# Mutations in a nanobody designed against a CARD domain-containing protein

## The starting design

The starting design was a 114-residue nanobody modelled against a CARD domain-containing protein from Otophysi, possibly a single domain of it. All structures and binding outcomes here were computed, not measured.

Target sequence: IKMSALSEKELNGCRTLLALLSAGDLLALSDTVTNRLVCVESPREAIEAIVAYSQSAEELLKRRRVHREVIFKYLAKEGVVVPPNSEKHQLVKRTLELWSSGNVGIKTCHKLRTYLTTRAISMNGDLSTSGGM

Starting nanobody: QVQLVESGGGLVQVGGSLRLSCVVSGSFSSSYETGWYRQAPGKRREMVADILSTGTTLYAGSVKGRFTISRDNAKKTSYLQMNNVKPEDTGVYYCRLKSRFTYWGQGTQVTVSS

The two are predicted to dock like this:
Amino acid sequence: IKMSALSEKELNGCRTLLALLSAGDLLALSDTVTNRLVCVESPREAIEAIVAYSQSAEELLKRRRVHREVIFKYLAKEGVVVPPNSEKHQLVKRTLELWSSGNVGIKTCHKLRTYLTTRAISMNGDLSTSGGM
Amino acid sequence: QVQLVESGGGLVQVGGSLRLSCVVSGSFSSSYETGWYRQAPGKRREMVADILSTGTTLYAGSVKGRFTISRDNAKKTSYLQMNNVKPEDTGVYYCRLKSRFTYWGQGTQVTVSS
């Protein structure tokens, strides 16, 4: 099992989203993500294992136990308006866009729309340190 | 540059105990994860225990209840207390640190004999 490649923003977002799953779904998802190799004894441990050992945010969001309804509810809580009948893949795409932007939630409180368009950089743990091999 | 040096490996009898240490040198972020992984001959390196940046400790099911991971941030040292060891615990144990980059130690051999 290798440690997560999720950015800090993706980690925080995933924790919030996963908290919307039931305890049973969290435990089952943790088993799937860790190939049943990591012992978790609580929903909190399950969330931490899921985010620590997932290979990408996209892969995590696409998993069966991450239901469409959970992603929809998460986006609503983050102030992101999506059509009520959006399919899961559309919600996943929107969530990934949210986590790659500089400012989460600005869209719902906006009187000025400039802030999201100026921040697009995410940190993903792969640094240009090839000279520091 | 960051370097990790493991120590404390060796021969231990089944049912015995051993404590591994990993001293980290160099500069790195105060928000980091540390862990212990192991590799038996012919097998893939597997997770044994991790301390996440949140402080949460996680264990492989095969060691839960027998091993304890801890760290001393002031000494930049992580520990793996191995109790009630079994033959399947034999392998090379690697310390891992994840901050902006992932760093590994050179490994320390643990051999469990009957």

Residues are numbered sequentially along each chain, not by an antibody scheme.

The nanobody sat on a target helix and the loop preceding it, using CDR2 and nearby framework. Along the helix, binder L52 lay against target E48 and A52, binder T56 against E48, and binder L58 across E45, A49 and Y53. Binder D50 hydrogen-bonded to that same tyrosine.

In the loop, binder Y59 and G61 made backbone-to-backbone hydrogen bonds with target C39 and L37, respectively. Binder M47 rested on target V38, while binder K64 leaned on target C39 and formed a salt bridge with E41.

Each step mutated the best design so far, called the reference, and was compared with it.

## Step 1: R to Q at position 96

In CDR3, R96 only grazed target M3. The change to glutamine decreased the binder's predicted affinity. Q96 held no steady contact, perhaps because it was too short to reach M3, although binder S99 gained a backbone hydrogen bond to target S4. The starting design remained the reference.

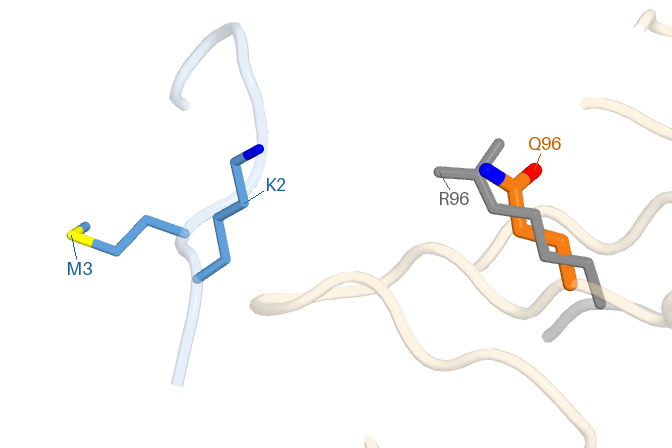
R to Q at position 96 beside target K2 and M3, with the old side chain gray, the new one orange and target residues blue. Here and below, any dashes link polar atoms that lie close in one sampled model; the description keeps to bonds found in a majority of the models.

## Step 2: E to L at position 33

E33, in CDR1, had no steady target contact. Weaker binding was computed for leucine, and it was dropped. L33 made no lasting contact either, but the pose shifted and binder K64 gained a salt bridge with target E45. The contacts did not explain the loss.

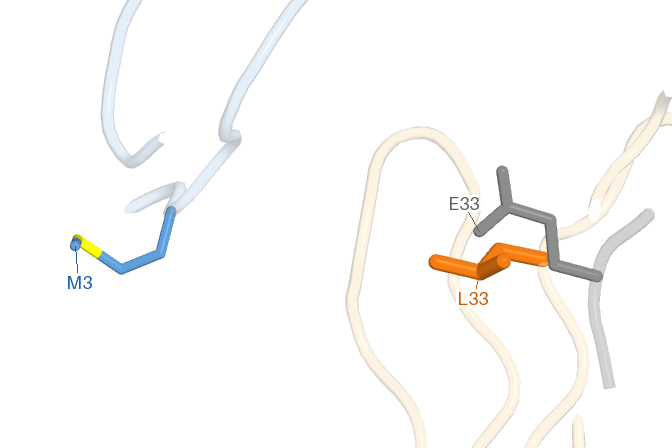
E to L at position 33, near target M3.

## Step 3: L to M at position 52 and L to F at position 58

Both leucines lay on the target helix, L52 over E48 and A52, and L58 over E45, A49 and Y53. The modelled interaction lost much of its strength, and the reference stood. No reliable pose emerged. A phenyl ring at 58 may have crowded the helix, but the two mutations could not be separated.

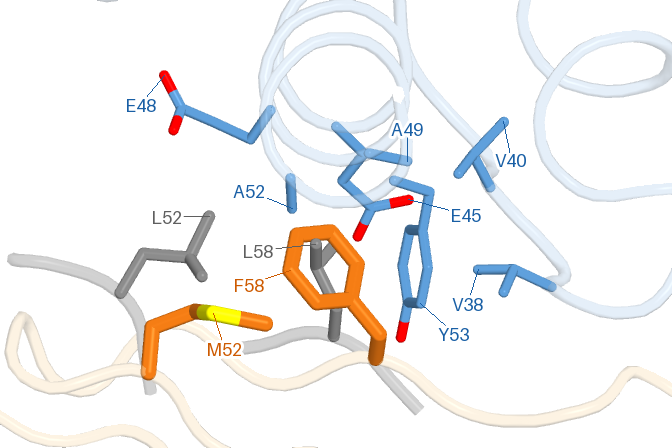
L to M at position 52 and L to F at position 58, with target E45, E48, A49, A52 and Y53.

## Step 4: Y to W at position 59 and F to N at position 101

Y59 bonded to target C39 through its backbone, while F101 in CDR3 had no steady contact. The pair seemed to hurt predicted binding and was discarded. W59 kept the backbone bond and N101 stayed off the target, leaving no evident cause at the interface.

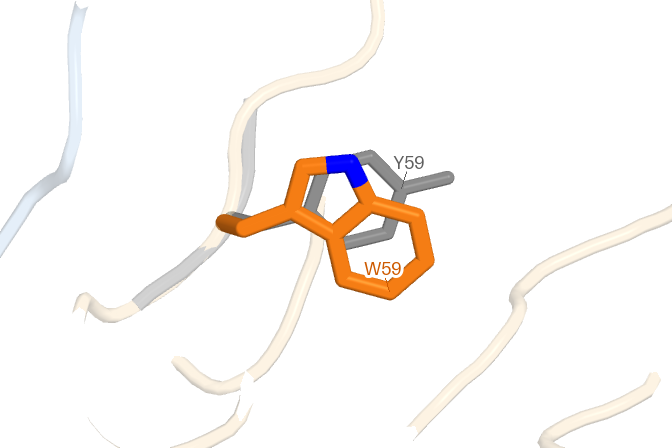
Y to W at position 59, with no target residue close enough to be drawn.

## Step 5: T to Y at position 54 and Y to W at position 59

T54 brushed target R15 and E48, and Y59 supplied the backbone bond to C39. The predicted effect was strongly unfavorable, and neither mutation was kept. The complex could not be placed with confidence. Since W59 had allowed a pose in step 4, the bulky tyrosine at 54 was the likelier obstacle.

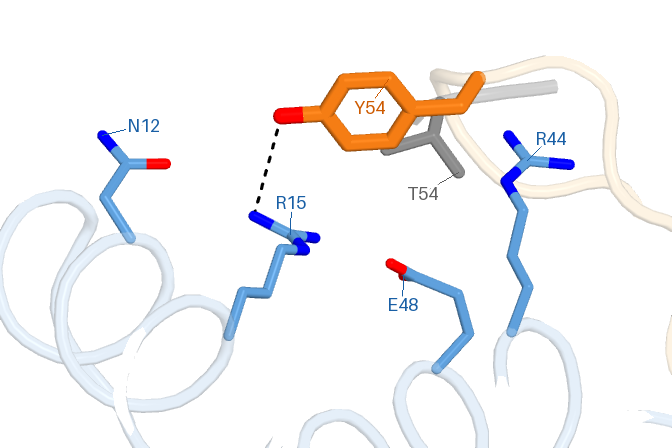
T to Y at position 54, with target N12, R15, R44 and E48.

## Step 6: R to G at position 96

This mutation removed the side chain that lightly touched target M3. Relative to the reference, predicted affinity was sharply lowered, and glycine was rejected. G96 had no steady contact, and binder L58 came off target Y53. Binder Y37 reached target I1, and binder K64 gained bonds to target E45 and the C39 backbone, without compensating. As with glutamine, lost bulk beside M3 was a plausible cause, perhaps compounded by glycine's flexibility.

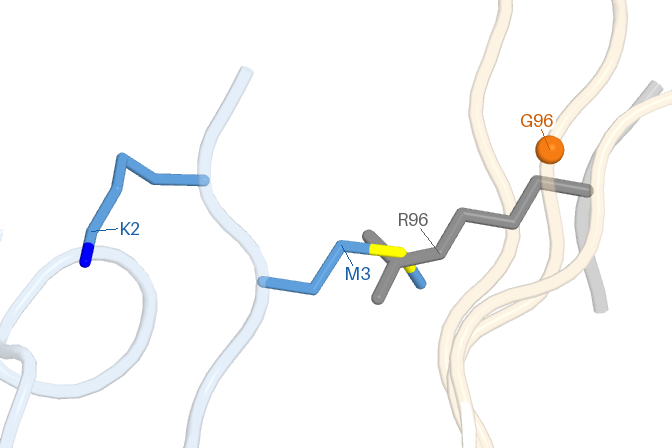
R to G at position 96, with target K2 and M3.

## Step 7: D to P at position 50 and R to N at position 100

D50 hydrogen-bonded to target Y53, whereas R100 in CDR3 had no steady partner. These changes greatly decreased predicted affinity and were abandoned. No dependable pose was found. Proline cannot replace a carboxylate's hydrogen bond and may have distorted the strand, though N100 could also have contributed.

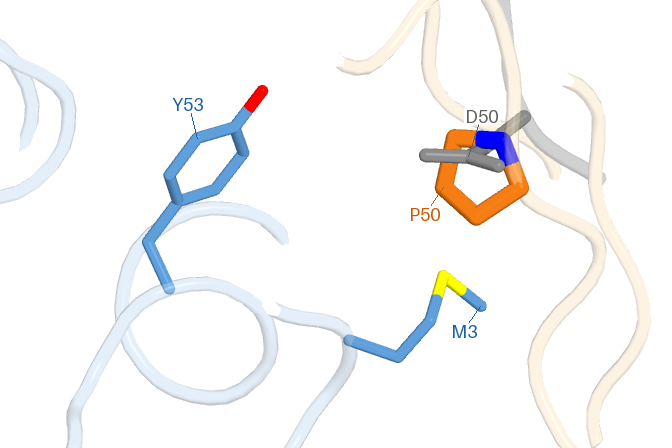
D to P at position 50, with target M3 and Y53.

## Step 8: D to E at position 50 and F to L at position 101

The acid bonded to target Y53 was lengthened, and the noncontacting F101 became leucine. Much weaker binding was computed, so the reference was unchanged. E50 still bonded to Y53 and also packed against it, but binder L58 traded target E45 and Y53 for V38. The longer acid may have displaced L58. L101 made no steady contact, and its share was unknown.

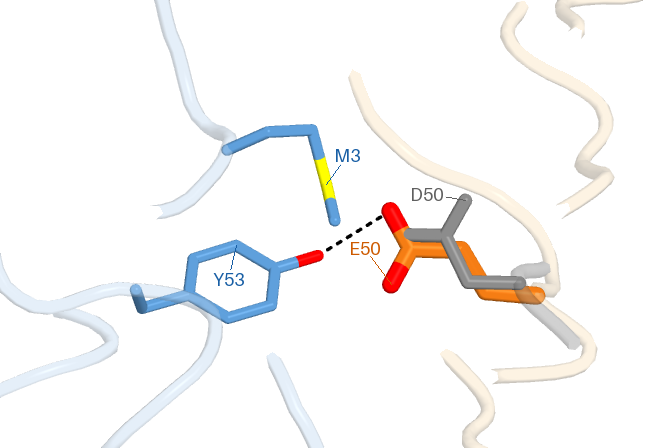
D to E at position 50, with target M3 and Y53.

## Step 9: T to S at positions 54 and 56

T54 skimmed target R15 and E48, and T56 packed against E48. The variant's predicted interaction fell far below that of the reference, which was retained. It had no convincing pose. Serine keeps threonine's hydroxyl but lacks its methyl group, which may have supported packing or the shape of CDR2.

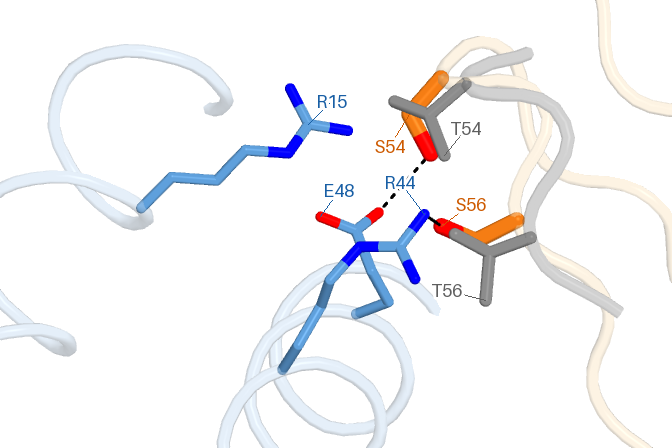
T to S at positions 54 and 56, with target R15, R44 and E48.

## Step 10: L to E at position 58

L58 covered target E45, A49 and Y53. Glutamate seemed to hurt predicted binding badly and was not adopted. The model found no trustworthy pose, probably because a negative charge suited neither this partly nonpolar patch nor the neighboring target E45 and E48.

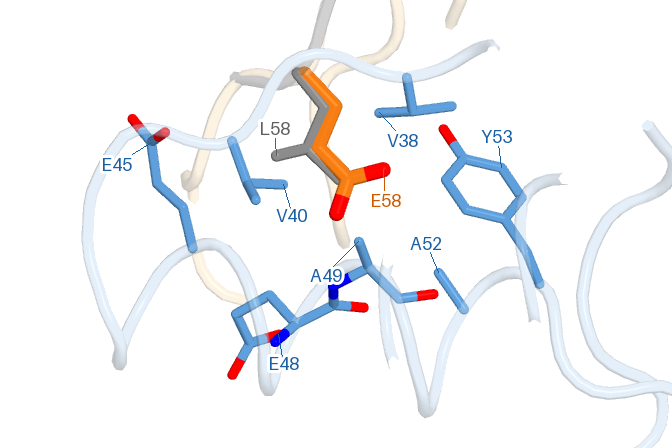
L to E at position 58, laid onto the earlier pose, with target V38, E45, E48, A49 and Y53.

## Step 11: E to S at position 33 and F to Y at position 101

Neither E33 nor F101 had a steady target contact. The predicted effect was favorable, and this variant became the reference. S33 just reached target M3, while Y101 stayed off the target. A small residue at 33 might have left more room for M3 than glutamate or leucine, but neither mutation was tested alone.

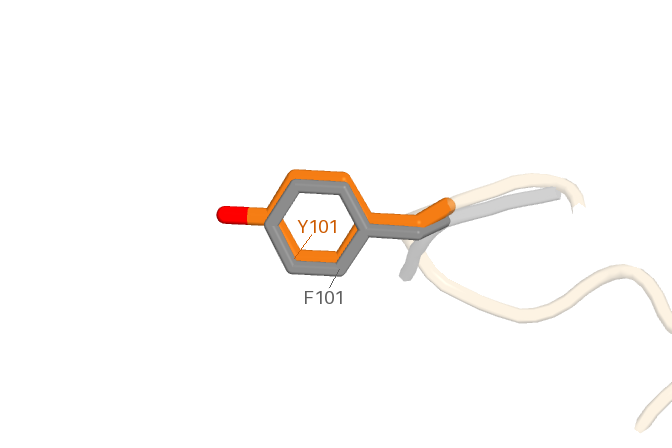
F to Y at position 101, with the old binder laid onto the new pose and no target residue close enough to be drawn.

## Step 12: L to V at position 58 and Y to S at position 59

L58 spanned target E45, A49 and Y53, and Y59 bonded to the C39 backbone. Predicted affinity was greatly lowered relative to the reference, and the pair was set aside. In a different pose, V58 touched only E45 and S59 had no steady contact. The smaller side chains may have failed to hold this strand against the target.

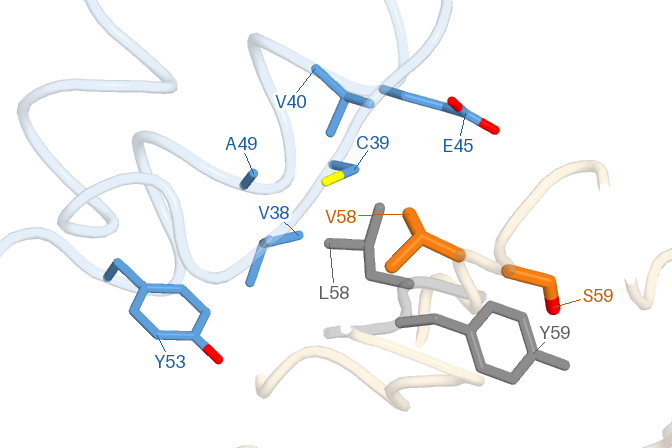
L to V at position 58 and Y to S at position 59, with target V38, C39, E45, A49 and Y53.

## Step 13: R to W at position 96

In the current reference, R96 packed against target M3. Tryptophan increased predicted affinity and was carried forward. W96 kept that contact, and binder Y37 gained packing on M3 and a hydrogen bond to the target I1 backbone. Binder K98 bonded to the target S4 backbone, while binder L58 lost target Y53. Methionine packs well against aromatic rings, and together with the glutamine and glycine results, this suggested that position 96 needed a large surface beside M3.

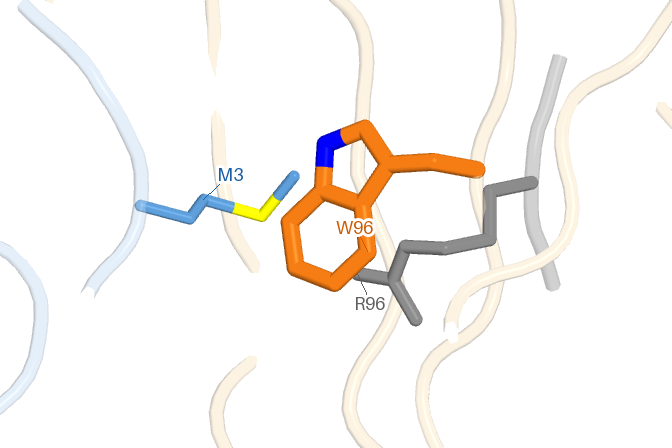
R to W at position 96, with target M3.

## Step 14: L to E at position 52 and L to S at position 58

L52 rested on target E48 and A52, and L58 now lay on E45, E48 and A49. Far weaker binding was computed, and both leucines stayed. No pose could be assigned confidently. The mutations probably stripped nonpolar cover from the target's alanines while bringing a like charge toward its E48.

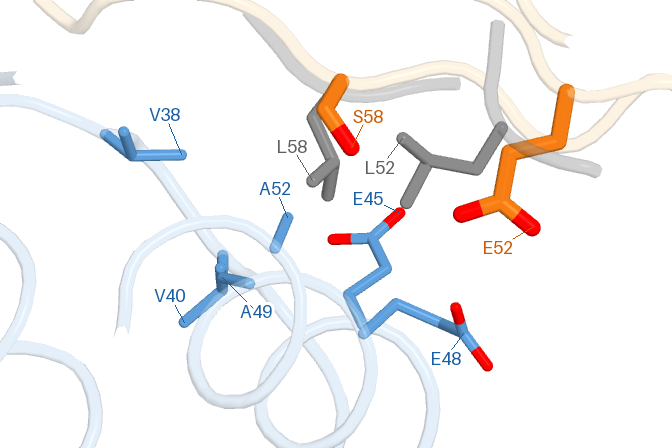
L to E at position 52 and L to S at position 58, laid onto the earlier pose, with target E45, E48, A49 and A52.

## Step 15: S to D at position 31 and L to F at position 52

S31 in CDR1 had no steady contact, while L52 lay on target E48 and A52. The modelled interaction gained strength, making this variant the reference. F52 kept both partners, and D31 stayed off the target. Binder T56 added packing on target E45 and binder L58 on V38, while binder T54 stopped packing against E48. The ring may have covered the small A52 more fully, although a contribution from D31 could not be excluded.

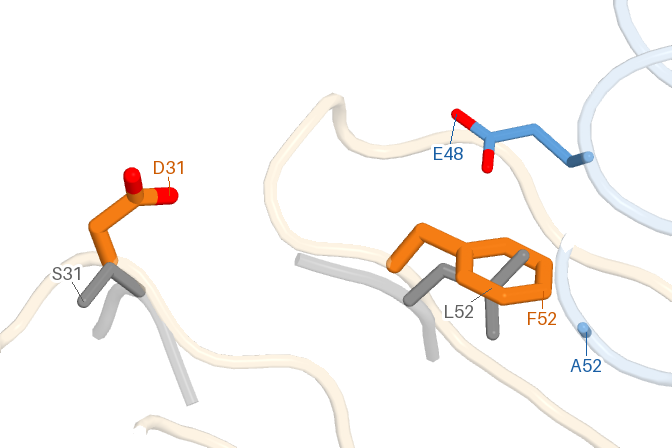
L to F at position 52 and S to D at position 31, with target E48 and A52.

## The final design

The best design came from step 15 and carried D31, S33, F52, W96 and Y101. It was predicted to bind far better than the start, with a confidently modelled interface.

Final nanobody: QVQLVESGGGLVQVGGSLRLSCVVSGSFSSDYSTGWYRQAPGKRREMVADIFSTGTTLYAGSVKGRFTISRDNAKKTSYLQMNNVKPEDTGVYYCWLKSRYTYWGQGTQVTVSS

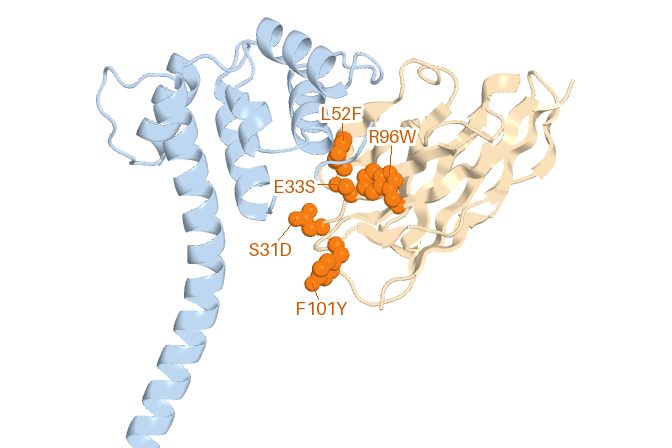
The whole final complex, with the target pale blue, the binder pale orange and side chains that differ from the start as orange spheres.

## What the target wanted from a binder

On the target helix, the predictions favored nonpolar cover bordered by short polar side chains. Binder position 58 did best as leucine, over target V38, E45, E48 and A49, and position 52 accommodated phenylalanine over E48 and A52. Binder D50, T54 and T56 hydrogen-bonded to target Y53, E48 and R44, respectively.

At the target loop, every reference kept the backbone bonds from binder Y59 and G61, flanked by M47 packing on target V38 and the K64 salt bridge to target E41. At the target's N-terminus, the predictions favored tryptophan at 96, which joined binder Y37 and W104 in an aromatic cluster around target M3. Serine at 33 and tyrosine at 101 were favored as a pair.

The predictions disfavored glutamate at 58, glutamine or glycine at 96, and leucine at 33. They also argued against resizing the side chains at 50, 54, 56, 58 and 59 or placing an acid at 52, although that evidence came from paired mutations.